A proline in a glycine-rich loop is the landmark of this site on an Rrf2 family protein from Sutterella. Nearby helices and strands offer a mix of charged and nonpolar side chains.

Target sequence: MSFLKIGTRSRYALRFMIELAEVERAARSDETRRRGYVKLRTVASSQDISWRYLEQIAPALAEAGMVETGRGPLGGYRLLRNPATLTVAEILAVVESDEAPMKCFDPEDDCSRRAGCAATFLWKGLSDVVDKYLQSVTLQDLLDGRVTVPKLIGARHDEPVPPDANASEIDEKA

Starting design, a three-helix minibinder of 79 residues: SEMEELLKEVAKELVDFYINLDEDDDADEAERKMEELLRRIIEYLRRKDPGFKGMSDEEIRDLIDPYFWKFLFEYYLGR

Folding the sequences together gives this model.
Amino acid sequence: MSFLKIGTRSRYALRFMIELAEVERAARSDETRRRGYVKLRTVASSQDISWRYLEQIAPALAEAGMVETGRGPLGGYRLLRNPATLTVAEILAVVESDEAPMKCFDPEDDCSRRAGCAATFLWKGLSDVVDKYLQSVTLQDLLDGRVTVPKLIGARHDEPVPPDANASEIDEKA
Amino acid sequence: SEMEELLKEVAKELVDFYINLDEDDDADEAERKMEELLRRIIEYLRRKDPGFKGMSDEEIRDLIDPYFWKFLFEYYLGR
Repeated sequence: MSFLKIGTRSRYALRFMIELAEVERAARSDETRRRGYVKLRTVASSQDISWRYLEQIAPALAEAGMVETGRGPLGGYRLLRNPATLTVAEILAVVESDEAPMKCFDPEDDCSRRAGCAATFLWKGLSDVVDKYLQSVTLQDLLDGRVTVPKLIGARHDEPVPPDANASEIDEKA
Repeated sequence: SEMEELLKEVAKELVDFYINLDEDDDADEAERKMEELLRRIIEYLRRKDPGFKGMSDEEIRDLIDPYFWKFLFEYYLGR
């Protein structure tokens, strides 16, 4: 699950957005919790995240129109977008702005030393699958525990992997 | 205007204080510290410019608010 490196910013951004969405949901159902805004220190405490790291992330999400600031210096943040229409891909795009997943997709990287077009094509294909998956998952899906597994696309069809091809001792660690 | 410049001045002070809050403070402690500073700032503004004397605390906080978020975002976004 980690052949693509999702950075700390991405993980913390998702936790932040999930927490805001949970608070918004809870506030609508609890008359005694009439606040829609969450302070970063509260998120940091509840999610076991560095408050200072959230301070680097939250402004970017606010500028992208995904969250809004509360009134006053202690106002905090609240979810602005509908979680049913906000994709994980959109959230990650805001916080992972400067790093290509593979160096061969960096326009500044002149790859005359790579294994040629075939290897580059493989990494592009992998990147496209990951992007398509992240575009298919909404914040609401995360809230409801409805994370979907992407369907395999391409020349291969849904046939089982031969039982002896990959001894799956790792799969027994569950 | 003189009022606008005072609002910018205090907003920058609030941002600096907020950024330097003790990491070990929980949300309630941080809130208490920020509320105390805001109270002092409002009193300062009323001493400095009669235009603030006719405003409620809430109205003055509303005037500070956009400058606070603007400067906080400039700090974290590198502008």

All structures and binding effects here are computed rather than measured, so they may be mistaken. Each variant makes changes to the binder and is compared with the template, the best design so far.

## Alanine at 73

Problem: What does F73A, in helix 3, do?

Solution: The predicted effect is negative. The binder's Phe73 rests against the target's Pro59, Ala62 and Thr69, and with alanine the binder cannot be placed reliably. A methyl group is probably too small to cover this patch.

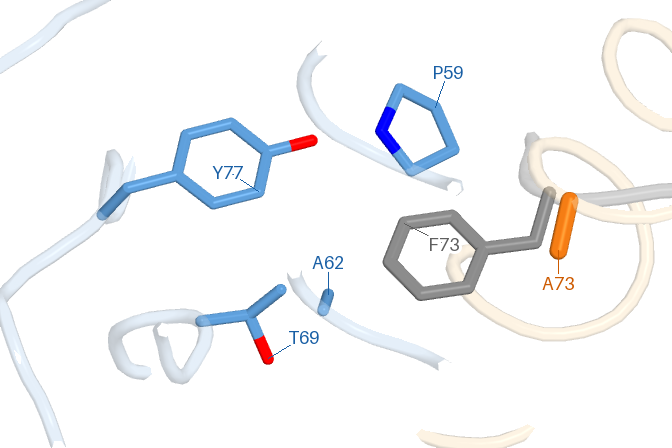
F73A is shown with the old side chain in gray, the new one in orange, and target Pro59, Ala62, Thr69 and Tyr77 in blue. Throughout, dashed lines are the polar contacts of just the one model drawn; some don't hold up in repeat predictions, and the text doesn't count them.

## Alanine at 73 in company

Problem: How do D25E, R39Q, F73A and Y76F fare together?

Solution: Their predicted effect is negative. In the template, loop residue Asp25 has a backbone hydrogen bond with target Arg41, Arg39 in helix 2 has no lasting target contact, and Tyr76 lies against target Glu55, Gln56 and Pro59. The variant's placement is uncertain, which F73A alone could explain.

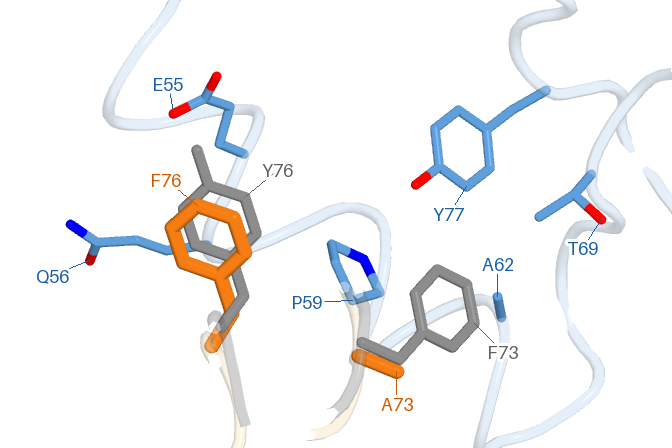
Y76F and F73A appear with target Glu55, Gln56, Pro59, Ala62, Thr69 and Tyr77.

## A longer acid at 62

Problem: What follows from D62E in helix 3?

Solution: The predicted effect is neutral, and the template stays. Either acid forms a salt bridge with target Arg71, whose flexible side chain presumably accommodates both lengths. Binder Tyr76 gains a hydrogen bond to target Glu55, without overall benefit.

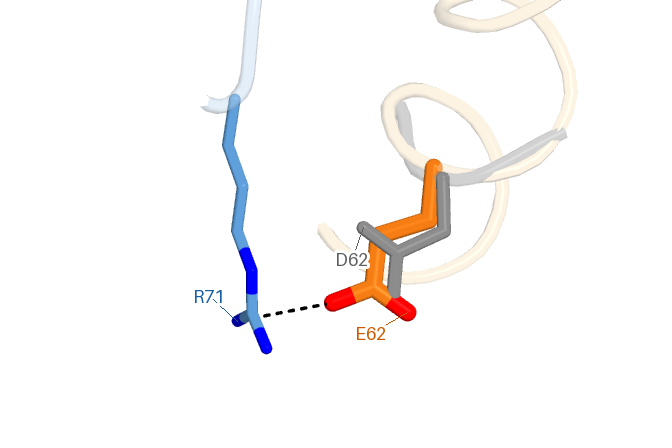
D62E is drawn beside target Arg71.

## Leucine at 18

Problem: What happens with Y18L in helix 1?

Solution: This change has a strongly negative predicted effect. Binder Tyr18 both leans on target Glu55 and hydrogen-bonds to it, while the leucine variant has no dependable modelled complex. Leucine lacks the ring and the hydroxyl, and either loss could matter.

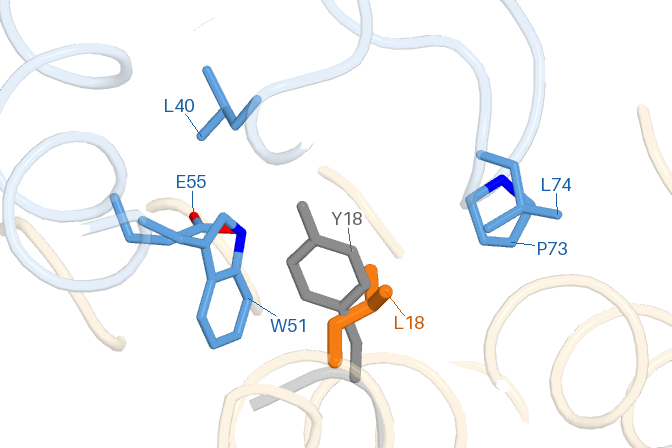
Y18L is overlaid on the template's pose near target Trp51, Glu55, Pro73 and Leu74.

## Changes across the interface

Problem: What comes of combining L21E, E35F, D62N and L77M?

Solution: The prediction is strongly negative, and the binder's position becomes unclear. In the template, loop residue Leu21 touches target Arg41 and has a backbone hydrogen bond with target Arg52. Binder Glu35 meets target Leu74, Asp62 pairs with target Arg71, and Leu77 covers target Pro59, Ala60 and Glu63. With so many contacts altered, no single change can be blamed.

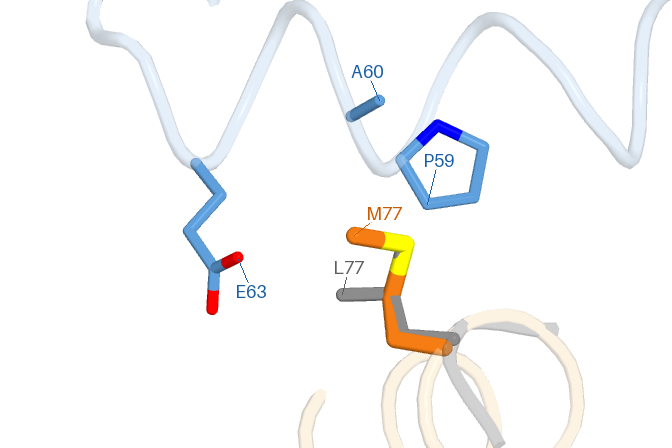
L77M is laid onto the template's pose beside target Pro59, Ala60 and Glu63.

## Glycine at 65

Problem: How does the design respond to D65G in helix 3?

Solution: The predicted effect is strongly positive, and this variant becomes the template. Binder Asp65 sits against target Arg71 and Gly72 and hydrogen-bonds to the Gly72 backbone. Glycine only grazes those residues and target Pro73, while binder Phe73 gains contact with target Tyr77.

Losing a hydrogen bond does not itself explain the gain. Perhaps removing the side chain lets the helix settle against the target loop, or avoids the cost of partly burying a charge.

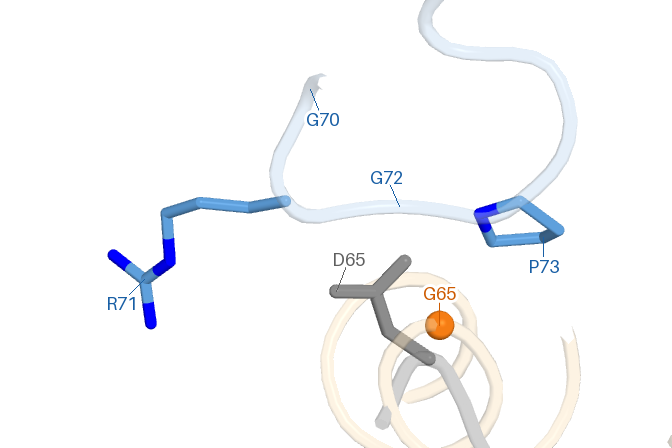
D65G is shown with target Gly70, Arg71, Gly72 and Pro73.

## Phenylalanine at 76

Problem: What does Y76F, in helix 3, do alone?

Solution: It has a large negative predicted effect. Binder Tyr76 lies along target Glu55, Gln56 and Pro59, and without its hydroxyl no reliable placement emerges. These contacts do not explain so large a drop, though this template may need a polar group near Glu55.

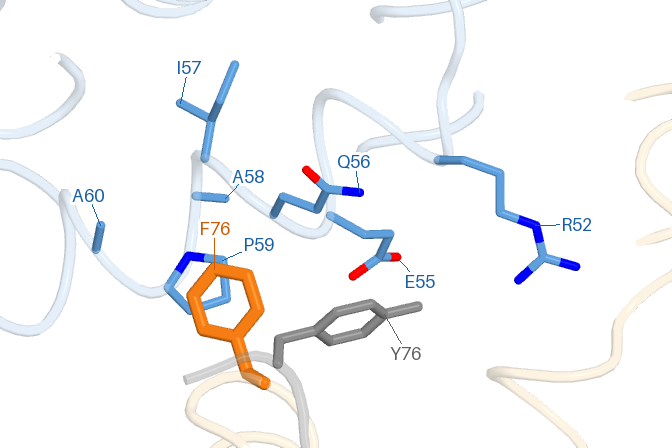
Y76F is overlaid on the template's pose near target Glu55, Gln56 and Pro59.

## Changes in helices 2 and 3

Problem: Where do E31Q, L38G, I64T and L77K lead?

Solution: Together they are strongly negative in the prediction, leaving the binding arrangement unresolved. The template's Glu31 forms a salt bridge with target Lys39, its Leu38 and Ile64 touch target Pro73, and its Leu77 covers target Pro59, Ala60 and Glu63. Losing a charge pair and several nonpolar contacts is a plausible cause, but their shares are unknown.

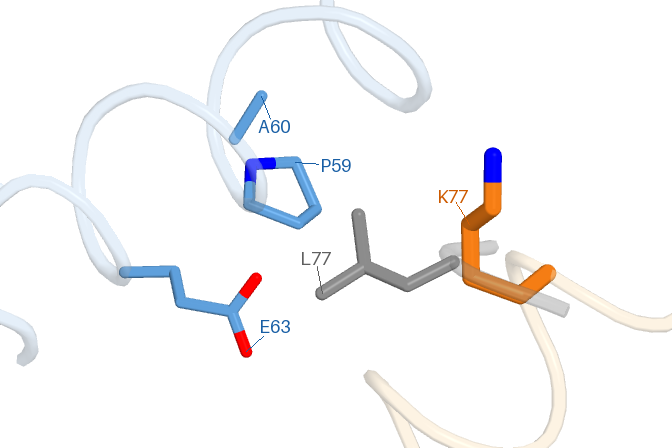
L77K is set onto the template's pose with target Pro59, Ala60 and Glu63.

## Tyrosine at 68

Problem: What is the result of F68Y in helix 3?

Solution: A positive predicted effect makes this the new template, with Gly65 retained. Binder Phe68 touches target Pro73 and Leu74, whereas tyrosine keeps only Pro73. Binder Tyr18 also loses contact with Leu74, and Ile19 loses its backbone hydrogen bond to target Arg52. The contacts do not account for the improvement.

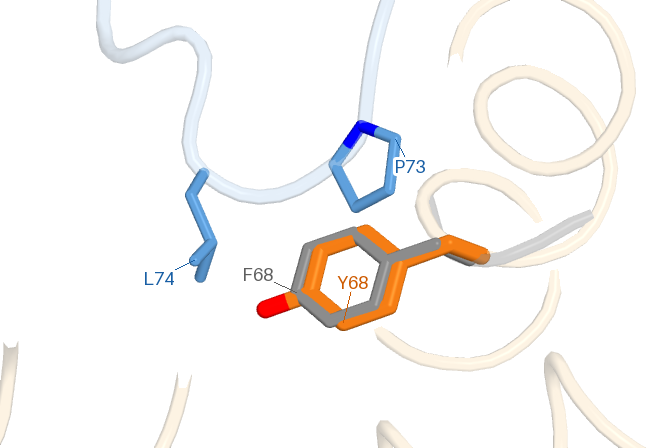
F68Y appears beside target Pro73 and Leu74.

## The loop and two helices

Problem: How do D25Y, D26E, M34Q and Y68R act together?

Solution: The predicted effect is strongly negative, with no trustworthy placement. The template's loop residues Asp25 and Asp26 make no persistent target contact, but its Met34 touches target Leu74 and its Tyr68 touches target Pro73. Glutamine and arginine may suit that nonpolar pair poorly, although neither change is isolated.

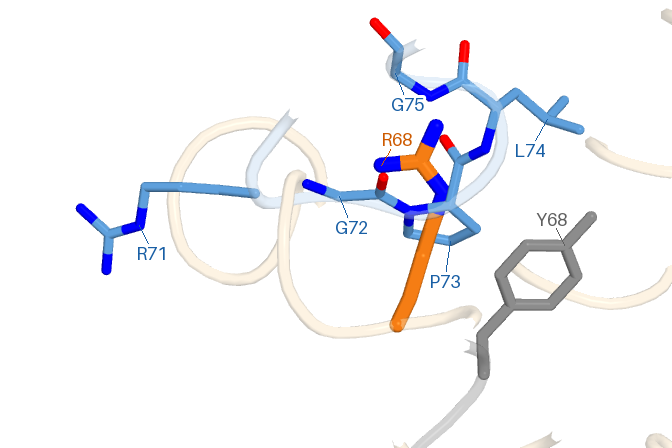
Y68R is overlaid on the template's pose along the target loop from Arg71 to Gly75.

## Alanine at 38

Problem: What does L38A do in helix 2?

Solution: The prediction comes out negative. Binder Leu38 reaches target Pro73, while alanine holds no regular target contact, probably because it is too short. Elsewhere, binder Tyr68 picks up target Leu74, and binder Asp62 loses its packing against target Arg71.

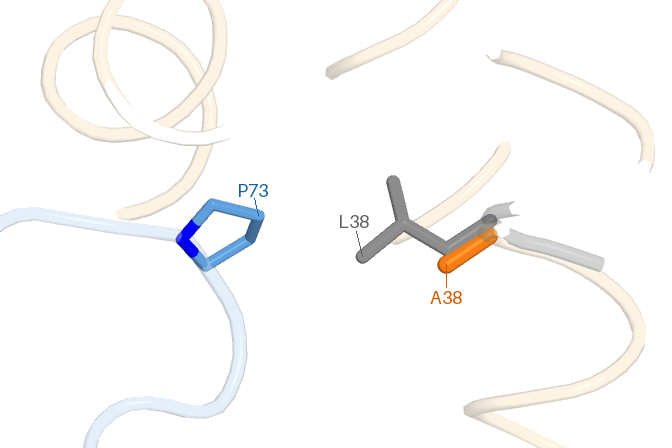
L38A is drawn with target Pro73.

## Asparagine at 18

Problem: How does Y18N fare in helix 1?

Solution: Its predicted effect is strongly negative. Binder Tyr18 here touches target Trp51 and Glu55 and hydrogen-bonds to the latter, while the asparagine variant cannot be positioned with confidence. Since both leucine and asparagine fall short, the position seems to need tyrosine's reach and ring, perhaps with its hydroxyl.

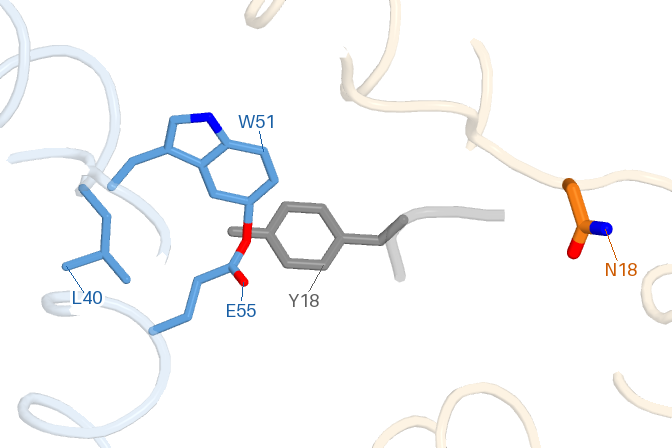
Y18N is laid onto the template's pose near target Leu40, Trp51 and Glu55.

## Isoleucine at 73 in company

Problem: What happens when E31L, L38Q, D62N and F73I are combined?

Solution: The combination has a large negative predicted effect, and its geometry is uncertain. It removes the acid that pairs with target Lys39 and puts an amide where leucine meets target Pro73. It also neutralizes the residue beside target Arg71 and replaces the binder's Phe73 ring with a branched chain. Any of these could contribute.

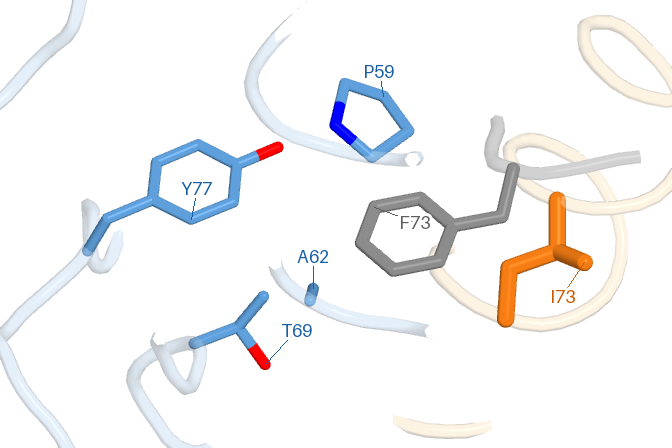
F73I is set onto the template's pose among target Pro59, Ala62, Thr69 and Tyr77.

## Serine at 73

Problem: What follows from F73S in helix 3?

Solution: Serine has a negative predicted effect. Binder Phe73 spans target Pro59, Ala62, Thr69 and Tyr77, but serine merely brushes Pro59. A small polar side chain apparently leaves most of the patch uncovered.

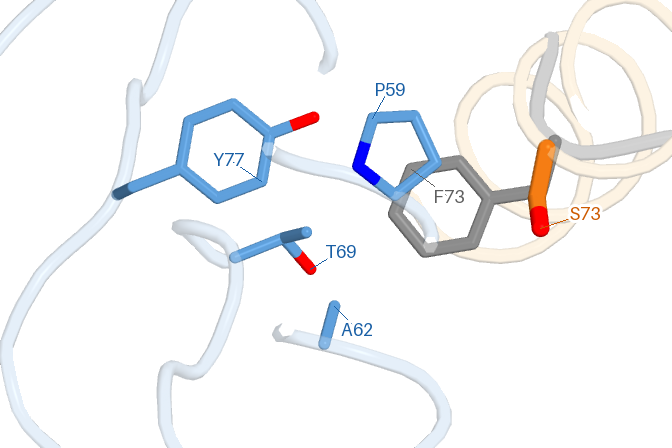
F73S is shown with target Pro59, Ala62, Thr69 and Tyr77.

## Glutamate at 73

Problem: What about F73E at the same position?

Solution: The effect is predicted to be negative. Glutamate reaches target Pro59 but loses the ring's contacts with Ala62, Thr69 and Tyr77. Together with alanine and serine, this suggests that the patch prefers a broad nonpolar face.

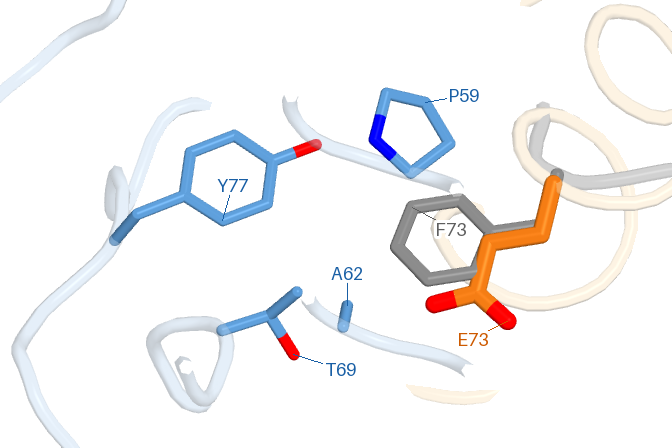
F73E appears among target Pro59, Ala62, Thr69 and Tyr77.

## Rearranging polar groups

Problem: What do E23D, E35A, L72K and Y76F do together?

Solution: The predicted effect is positive, and all four changes enter the template. In the binder's loop, Asp23 keeps the salt bridge that Glu23 makes with target Arg52, adding packing there and a hydrogen bond to target Trp51. In helix 2, Ala35 only skims target Leu74, which Glu35 rests against. In helix 3, Lys72 forms a salt bridge with target Glu55, where Leu72 has no stable contact. Binder Phe76 still touches Glu55 but gives up tyrosine's hydrogen bond to it and the contact with target Pro59.

Elsewhere, binder Ile19 regains its backbone hydrogen bond to target Arg52. Binder Leu38 gains target Leu74 as Met34 loses it, and Leu77 loses target Ala60. Y76F alone is strongly negative on an earlier template, so Lys72 may stand in as a polar partner for Glu55, but no change can be credited individually.

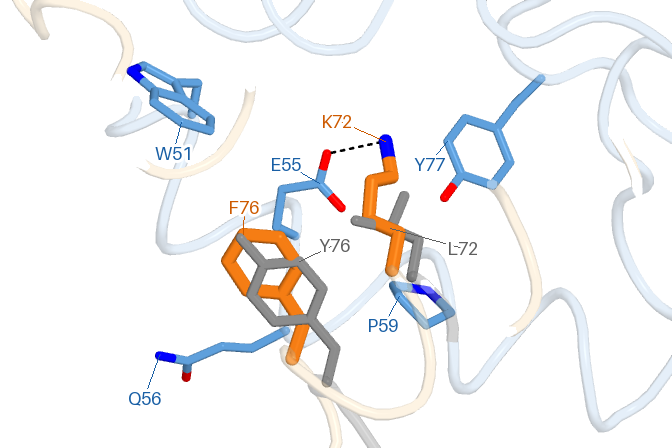
Y76F and L72K are drawn with target Trp51, Glu55, Gln56, Pro59 and Tyr77.

## What this target wants

The best design carries E23D, E35A, D65G, F68Y, L72K and Y76F. Its predicted binding is far better than the starting design's, and its interface is modelled with confidence.

Final sequence: SEMEELLKEVAKELVDFYINLDDDDDADEAERKMAELLRRIIEYLRRKDPGFKGMSDEEIRDLIGPYYWKFKFEYFLGR

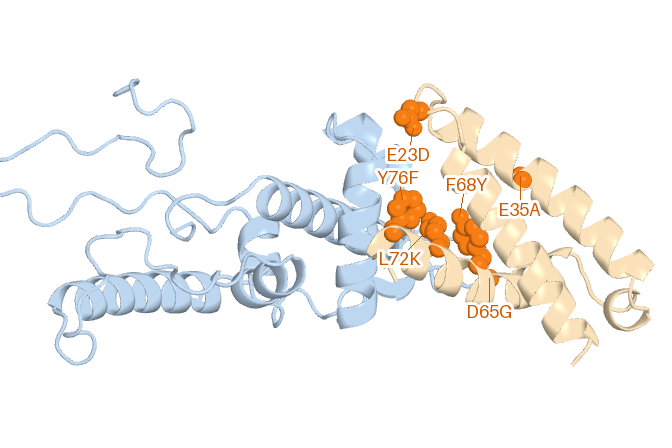
The whole final complex shows the target in pale blue, the binder in pale orange, and side chains that differ from the start as orange spheres.

Around the target's Pro73 and Leu74, the predictions favor leucine over alanine at binder position 38, tyrosine over phenylalanine at 68 and, especially, glycine over aspartate at 65. Binder Trp69 hydrogen-bonds to this loop's backbone, though no variant tests it. They also favor two aromatic anchors on the binder: Tyr18 against target Trp51 and Glu55, and Phe73 across target Pro59, Ala62, Thr69 and Tyr77.

The favored design matches charges too, pairing binder Asp23, Glu31, Lys72 and Arg79 with target Arg52, Lys39, Glu55 and Glu63 respectively, although none of these pairs is tested alone. Either acid appears acceptable at binder position 62. The predictions argue against swapping the binder's Tyr18 or Phe73 for smaller, nonaromatic residues, shortening Leu38, or removing the Tyr76 hydroxyl as a lone change.